# A helical minibinder on a DUF1877 family protein

The target is a DUF1877 family protein from Ktedonobacter, shown here as a sequence that may be one domain of it.

Target sequence: MDLTSDAFIATEIELEETQFMSQGNPGQFFPTMQGKNVDPLMLAQLELIVTDVEKGSLHDILASLDERMLGEAESTERWVYQFPTPLTTRLAALQDAEISRYGAQWGATKEWQSKKGLPPTEAATQFLQQLCQLAVRAHAETKNMYMWISL

Starting binder, a 93-residue minibinder: MSKDFKEEILARLKRVVEKAIEKSSEESKKFLQKLYELIAKLSEDDIDIDDLEEIREELKEIAEEAKKYDDEIVLKVAAALSWLVKIMIILKQ

Here is the predicted structure of the unmutated complex.
Amino acid sequence: MDLTSDAFIATEIELEETQFMSQGNPGQFFPTMQGKNVDPLMLAQLELIVTDVEKGSLHDILASLDERMLGEAESTERWVYQFPTPLTTRLAALQDAEISRYGAQWGATKEWQSKKGLPPTEAATQFLQQLCQLAVRAHAETKNMYMWISL
Amino acid sequence: MSKDFKEEILARLKRVVEKAIEKSSEESKKFLQKLYELIAKLSEDDIDIDDLEEIREELKEIAEEAKKYDDEIVLKVAAALSWLVKIMIILKQ
């Protein structure tokens, strides 16, 4: 089973002007990393891992999830998750050793462990590495980072 | 996660299931009908953590069985419901 989970970068204005939510996928309009099977729970776990939220909890991140989700009430089987600025900033600053360490921590979660195919640590680390590369570009271009999650 | 956001996700998934039932095989209809029932249960205001854990296990079973038939829609809806249910469980703990 594969949910589409493409991360991309855009300004708010670019996102509004293209209307890609109704007419395609982000790769047609924006710099995009293609991915699969990363859902909002996994993104909350990543946020907890890499931002070093002092005594923050997964519960607190998930309780505010709707603040990060963009979408139309009537539109589609699609959701757009907006990475909070602290998360994007942290991802843009990660060093190789941190990417390896956090990738292992993320890959140890039940959500990655339950996936079939590639070893979870390798899969999570590769996904994280790509997110970091995209975050570096988002920072350099003064853009927001998003994930398009589609059935 | 607000109640309104949960209801929006469930409403979208309900519409996907309704459309799929009309075009599905007999075997897919059985899975889709089960998914429809689970969506209705998740919409109840007083669903508890034991109910959510049971639904999570039912979603796993549906996914394993539907995989034998390569039922893409059933698998995708089950995946979406699965992450939603896991979030609901965490928020109730």
């Amino acid at each position: 089973m594969d949910l589409t989970s493409d991360a991309f970068i855009a300004t708010e204005i670019e996102l509004e002007e293209t209307q890609f939510m109704s007419q395609g996928n982000p790769g047609q309009f924006f710099p995009t990393m293609q991915g699969k099977n990363v859902d909002p729970l996994m993104l909350a776990q990543l946020e907890l891992i890499v931002t070093d939220v002092e005594k923050g909890s997964l519960h607190d991140i998930l309780a505010s999830l709707d603040e990060r989700m963009l979408g139309e009430a009537e539109s589609t089987e699609r959701w757009v998750y907006q990475f909070p600025t602290p998360l994007t900033t942290r991802l843009a600053a990660l060093q190789d050793a941190e990417i390896s360490r956090y990738g292992a921590q993320w890959g140890a979660t039940k959500e990655w462990q339950s996936k079939k195919g590639l070893p979870p640590t390798e899969a999570a680390t590769q996904f994280l590495q790509q997110l970091c590369q995209l975050a570096v570009r988002a920072h350099a271009e003064t853009k927001n980072m998003y994930m398009w999650i589609s059935l | 996660m607000s109640k309104d956001f949960k209801e929006e996700i469930l409403a979208r998934l309900k519409r996907v299931v309704e459309k799929a039932i009309e075009k599905s095989s007999e075997e897919s209809k059985k899975f889709l009908q089960k998914l429809y029932e689970l969506i209705a249960k998740l919409s109840e205001d007083d669903i508890d953590i034991d109910d959510l854990e049971e639904i999570r296990e039912e979603l796993k079973e549906i996914a394993e069985e539907a995989k034998k038939y390569d039922d893409e829609i059933v698998l995708k809806v089950a995946a979406a419901l699965s992450w939603l249910v896991k979030i609901m469980i965490i928020l109730k703990q």

The structures and the outcomes below were all computed, none measured, so every statement about binding is a prediction.

## Helix 4 beside the target's Leu3

The first step made E8Q/A79M. The binder's Glu8, on helix 1, had no lasting contact with the target, while its Ala79, on helix 4, lay against the target's Leu3. Scoring of E8Q/A79M against the target placed it below the starting design in predicted binding, so neither edit was kept. Gln8 still touched nothing, and Met79 only grazed the target's Met1, Leu3 and Asn37. On helix 1, Ile9 lost Trp79 and Arg12 lost its hydrogen bond to the backbone of the target's Glu72. The longer Met side chain may simply have had too little room here.

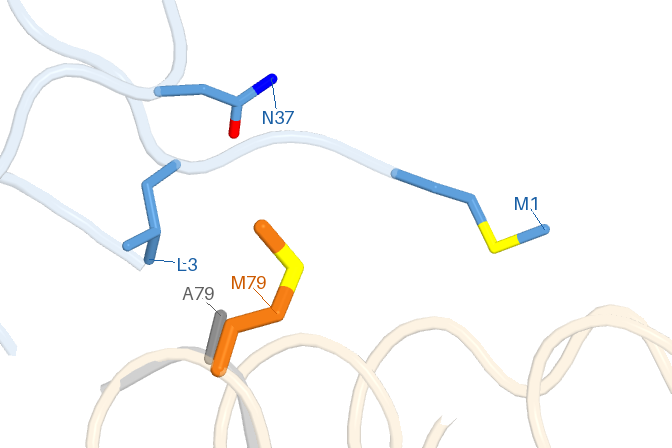
Close-up of A79M, with the old side chain in gray, the new one in orange and the target's Met1, Leu3 and Asn37 in blue. Only one of the repeated predictions is pictured each time, with dashes for its possible hydrogen bonds; the text goes by what most predictions agree on, which may be fewer bonds.

The next step tried A79M again, this time as S25N/A79M. Ser25 sits in a loop and made no lasting contact; Ala79 again started against Leu3. What S25N/A79M did, basically, was reduce predicted binding, and the best design so far was still the starting one. Asn25 remained without a contact and Met79 kept Leu3. A79M had now sat in two weaker designs with different partners, which fits a site that gains little from extra bulk, though neither step isolates it.

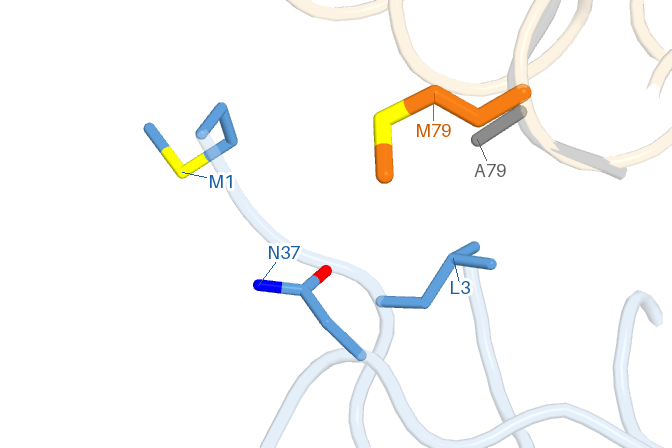
Close-up of A79M in the S25N/A79M variant, with the target's Met1, Leu3 and Asn37.

## Helix 1 at Leu65, Asp66 and Met69

F5H/A80G came next. The binder's Phe5, at the start of helix 1, lay against the target's Leu65, Asp66 and Met69. Ala80, on helix 4, made only slight contact with Leu3 and Leu151. Under the F5H/A80G variant, interaction with the target was predicted to be strongly disfavoured, and both edits were dropped. The model gave no reliable placement, so no new contacts can be read. His is smaller and more polar than Phe, which may suit Leu65 and Met69 poorly, but A80G could have contributed.

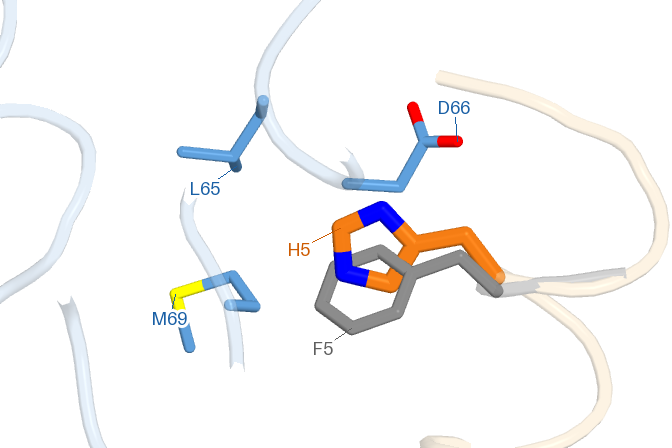
Close-up of F5H, the variant laid onto the earlier design's pose, with the target's Leu65, Asp66 and Met69.

The following step was E8K/I90L. Glu8 had no lasting contact, and Ile90, late in helix 4, rested on the target's Leu62. Scoring of E8K/I90L against the target placed it below the best design so far, again as a prediction, and that design was retained. Lys8 formed a salt bridge with the target's Glu72, Leu90 kept Leu62, and the binder's Leu13 gained Trp79. Against that, the backbone hydrogen bond from Ser2 to Asp66 and Arg12's bond to the backbone of Glu72 were lost. The contacts do not settle why the total fell.

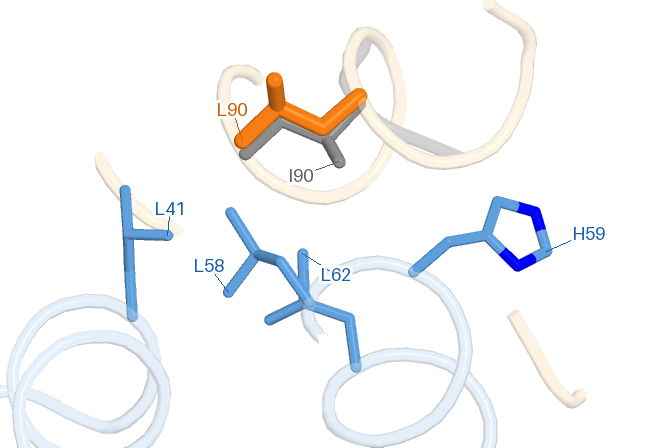
Close-up of I90L, with the target's Leu41, Leu58, His59 and Leu62.

## The polar edge: Thr76 and Lys116

R12S/K67E changed two polar positions. Arg12, on helix 1, hydrogen-bonded to the backbone of the target's Glu72 and Arg78 and lay along Thr76 and Trp79. Lys67, on helix 3, sat near the target's Lys116, two positive charges close together. What R12S/K67E did, basically, was boost predicted binding, and it became the best design so far, with both edits carried forward. Ser12 kept only Thr76, while Glu67 formed a salt bridge with Lys116. Turning a repulsion into an attraction is the likelier source of the gain, but the edits were not separated.

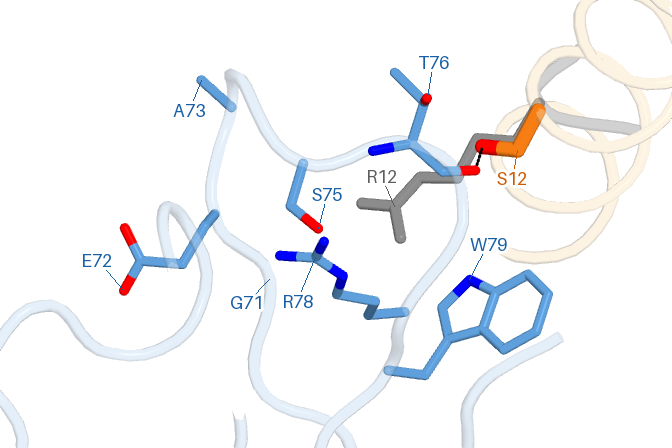
Close-up of R12S, with the target's Gly71, Glu72, Ala73, Ser75, Thr76, Arg78 and Trp79.

On this new background, the next step made R15H/K76M. Arg15, on helix 1, lay against Thr76. Lys76, on helix 4, touched the target's Asp2 and Leu151 and hydrogen-bonded to the backbone of Leu151. Under the R15H/K76M variant, interaction with the target was predicted to be disfavoured, and the edits were not kept. The binder settled in a different pose, with His15 out of contact and Met76 against His59 and Ala63. Because the whole binder moved, the contacts do not single out a cause.

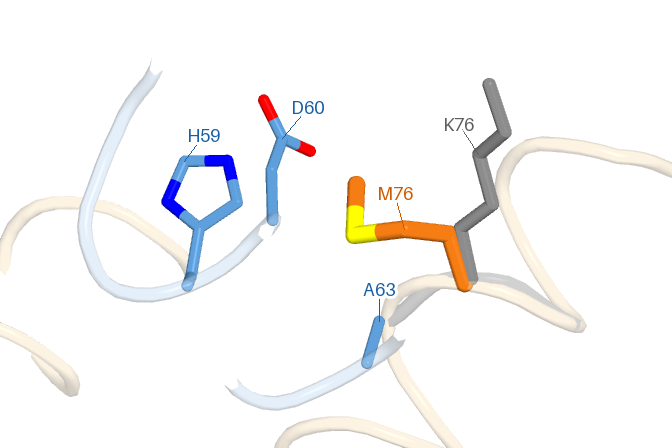
Close-up of K76M, the old binder laid onto the new pose, with the target's His59, Asp60 and Ala63.

## The leucine face: Leu41 and Leu62

L13K/I87D put charge at two nonpolar positions. Leu13, on helix 1, touched the target's Leu151; Ile87, on helix 4, sat against Leu41 and Leu62. Scoring of L13K/I87D against the target placed it far below the best design so far in predicted binding, and the edits were discarded. No reliable placement emerged. Charged side chains facing leucines, without a partner of opposite charge in view, are a plausible reason, though the two edits cannot be told apart.

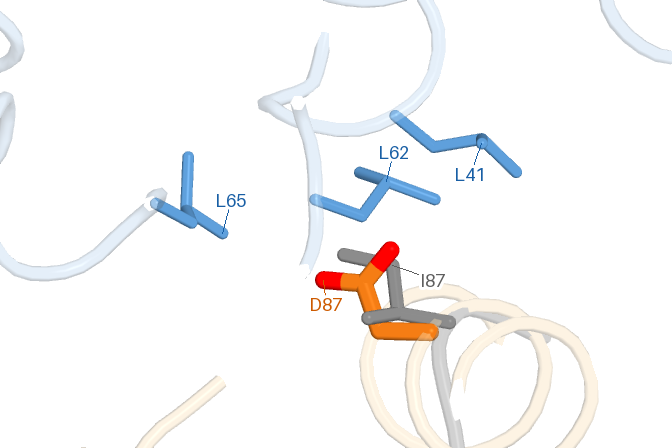
Close-up of I87D, the variant laid onto the earlier design's pose, with the target's Leu41, Leu62 and Leu65.

S2K/W83M followed. Ser2, in the leading loop, made a backbone hydrogen bond to Asp66, and Trp83, on helix 4, covered Asp39 and Pro40. What S2K/W83M did, basically, was leave predicted binding about as it was, and the best design so far stayed in place. Lys2 moved onto Leu70, and Met83 still covered Asp39 and Pro40. Phe5 gained Pro40 and a backbone hydrogen bond to Asp66, while Met1 lost its backbone bonds to Leu62 and Ala63 and Lys76 lost its bond to Leu151. Met is large and nonpolar enough to stand in for Trp here, which may explain the small effect.

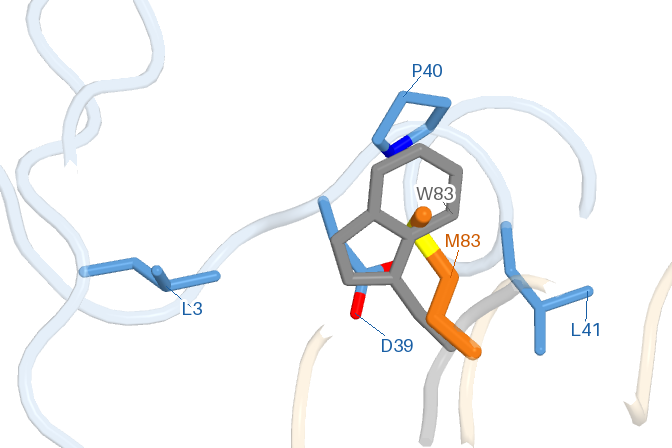
Close-up of W83M, with the target's Leu3, Asp39, Pro40 and Leu41.

In K76R/I87Y, Lys76 started from Asp2 and Leu151, with its bond to the Leu151 backbone, and Ile87 from Leu41 and Leu62. Under the K76R/I87Y variant, interaction with the target was predicted to be strongly disfavoured, and neither edit was adopted. The pose changed. Arg76 now paired with Asp60, through a salt bridge and a bond to its backbone, and lay on Ala63. Tyr87 reached Asp39, Pro40 and Leu41, with a hydrogen bond to the backbone of Leu41, but no longer met Leu62. The larger, partly polar Tyr may fit poorly where Ile sat, despite the new polar contacts.

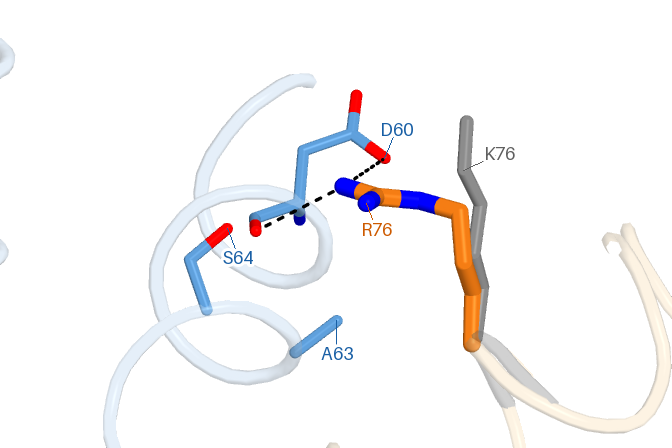
Close-up of K76R, the old binder laid onto the new pose, with the target's Asp60, Ala63 and Ser64.

## The two chain ends around His59 and Ala63

M1D/L91I touched both ends of the binder. Met1 made backbone-to-backbone hydrogen bonds with Leu62 and Ala63. Leu91, near the end of helix 4, made a backbone hydrogen bond to His59 and lay on His59, Leu62 and Ala63. Scoring of M1D/L91I against the target placed it about level with the best design so far, as predicted binding goes, so nothing was carried forward. Asp1 lost its contacts; Ile91 kept the backbone bond and Leu62. Nearby, Lys3 bonded to the backbone of Met69 and Phe5 gained a backbone bond to Asp66, while Ser2, Lys76 and Ala79 each lost a contact. Ile is as nonpolar as Leu and similar in size, which fits the small change.

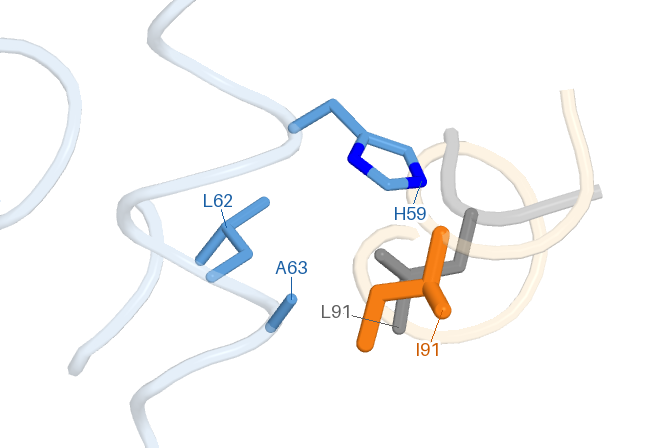
Close-up of L91I, with the target's His59, Leu62 and Ala63.

E72D/A80S was next, both on helix 4. The binder's Glu72 lay against the target's Met1, and Ala80 lightly met Leu3 and Leu151. What E72D/A80S did, basically, was reduce predicted binding, and the best design so far was unchanged. The pose shifted: Asp72 touched nothing lasting, while Ser80 hydrogen-bonded to the backbone of His59 and Ala63 and lay on His59. Ser is more polar than Ala, which may suit the original place beside two leucines less well.

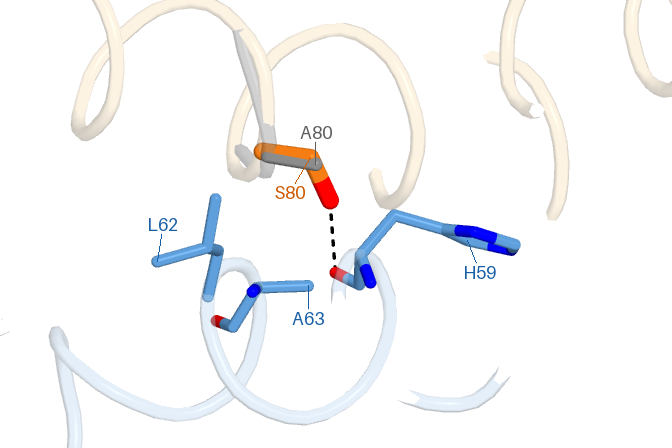
Close-up of A80S, the old binder laid onto the new pose, with the target's His59, Leu62 and Ala63.

R15K/K76N returned to two earlier positions: Arg15 against Thr76, and Lys76 against Asp2 and Leu151 with its bond to the Leu151 backbone. Under the R15K/K76N variant, interaction with the target was predicted to be disfavoured, and both edits were left out. In another shifted pose, Lys15 lost Thr76 and Asn76 made only glancing contact with His59, Asp60 and Ala63. Asn is shorter than Lys and uncharged, a possible reason for its thin contacts.

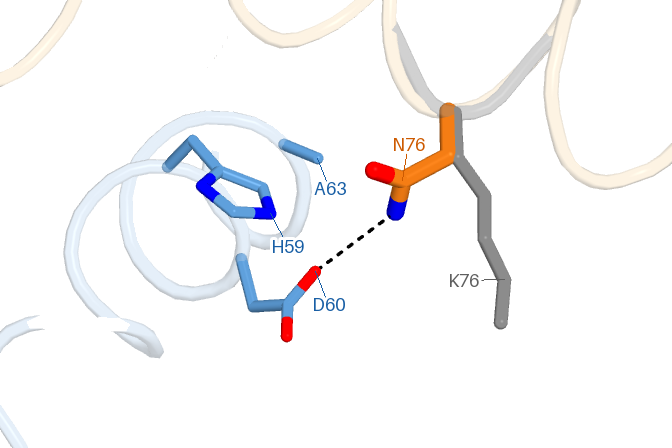
Close-up of K76N, the old binder laid onto the new pose, with the target's His59, Asp60 and Ala63.

## Trp79 and the Lys116 salt bridge

I9V/E67H altered Ile9, which rested on Trp79 from helix 1, and Glu67, which held the salt bridge with Lys116. Scoring of I9V/E67H against the target placed it below the best design so far in predicted binding, and that design went on unaltered. The pose moved, Val9 met Leu58 and Leu62 instead, and His67 had no lasting contact. Losing the negative charge opposite Lys116 probably hurt, though the shorter Val may have mattered too.

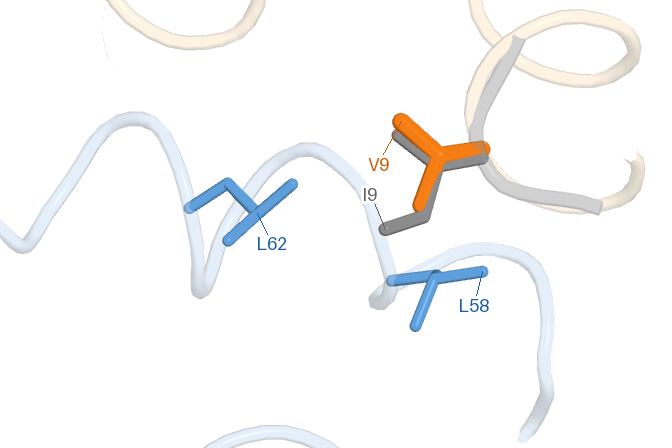
Close-up of I9V, the old binder laid onto the new pose, with the target's Leu58 and Leu62.

A80R/L91T paired Ala80, in light contact with Leu3 and Leu151, with Leu91, which held His59 by its backbone and covered His59, Leu62 and Ala63. What A80R/L91T did, basically, was sharply reduce predicted binding, and both edits were rejected. The model found no reliable placement. A long charged side chain beside leucines and a smaller, more polar one over Leu62 are both plausible causes.

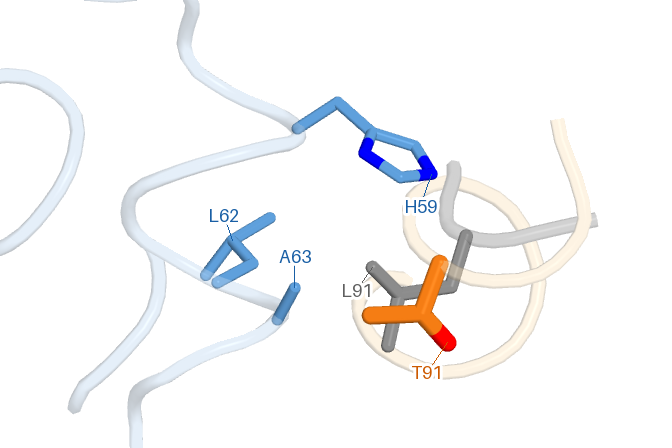
Close-up of L91T, the variant laid onto the earlier design's pose, with the target's His59, Leu62 and Ala63.

## From Asp39 and Pro40 back to Leu3

W83L/I90S trimmed two nonpolar residues on helix 4: Trp83, over Asp39 and Pro40, and Ile90, on Leu62. Under the W83L/I90S variant, interaction with the target was predicted to be strongly disfavoured, and neither edit was kept. Leu83 touched Asp39 and Trp79 but lost Pro40, and Ser90 only skimmed Leu41 and Leu62. Phe5 and Glu8 picked up Ala73, and Ser12 bonded to the backbone of Glu74, but Ser12 and Arg15 lost Thr76 and Val16 lost Leu151. The likely reason is the loss of nonpolar surface.

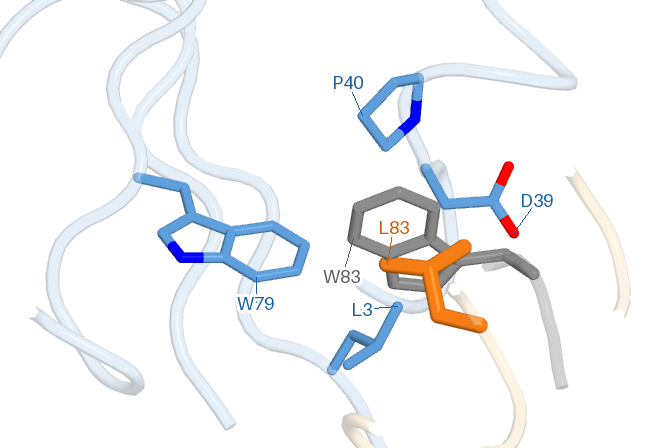
Close-up of W83L, with the target's Leu3, Asp39, Pro40 and Trp79.

D4T/A80V changed Asp4, in the leading loop with no lasting contact, and Ala80, lightly touching Leu3 and Leu151. Scoring of D4T/A80V against the target placed it above the best design so far in predicted binding, and both edits were carried forward. Thr4 lay against Asp66, and Val80 against Leu3 and Trp79. Phe5 gained a backbone bond to Asp66, Lys76 gained Leu3 and Ile87 gained Leu65, while the backbone bonds of Met1 and Ser2 disappeared. Val offers more nonpolar surface than Ala, and Thr removes a negative charge near Asp66; either could have helped.

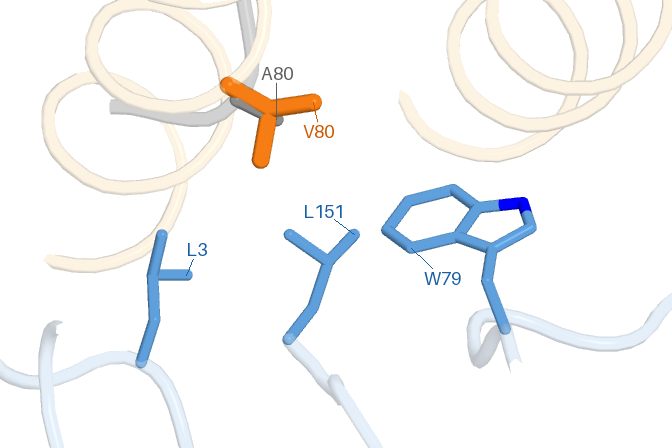
Close-up of A80V, with the target's Leu3, Trp79 and Leu151.

That design is the overall best. It carries R12S, K67E, D4T and A80V, and its predicted binding is far better than the starting design's.

Final binder: MSKTFKEEILASLKRVVEKAIEKSSEESKKFLQKLYELIAKLSEDDIDIDDLEEIREELKEIAEEAEKYDDEIVLKVAAVLSWLVKIMIILKQ

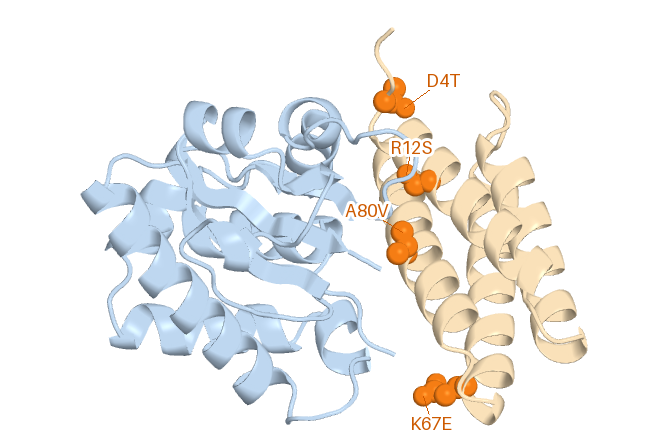
The whole final complex, with the target in pale blue, the binder in pale orange and the side chains that differ from the start as orange spheres.

## What this target wants from a binder

The predictions favour a nonpolar helix 4 laid along the target's leucines. Position 87 favours Ile, against Leu41, Leu62 and Leu65; the designs with Asp or Tyr there fell far behind. Position 90 also favours Ile, and position 91 favours Leu, with Ile a tolerable substitute and Thr a doubtful one. Position 83 wants a large nonpolar side chain over Asp39 and Pro40: Trp served, Met held level, and Leu appeared only in a much weaker design.

Size matters beside Leu3. Position 79 seems best left as Ala, whereas position 80 favours Val over Ala; Gly, Ser and Arg all appeared there in weaker designs. Lys is favoured at 76, since Met, Arg and Asn each came with a shifted pose and a weaker prediction.

On helix 1, Phe5 and Ile9 look worth keeping for Leu65, Met69 and Trp79, and Arg15 fared better than His or Lys. Ser is acceptable at 12. On helix 3, a negative side chain at 67 suits Lys116, and neither Lys nor His matched it. In the leading loop, Thr4 is favoured beside Asp66, and the backbone bonds of Met1 and Ser2 appear dispensable.

What to avoid is charge facing the leucines, like charges near Lys116 or Asp66, and polar replacements for nonpolar contacts. Most of these lessons rest on paired edits, so they are leanings to test one position at a time.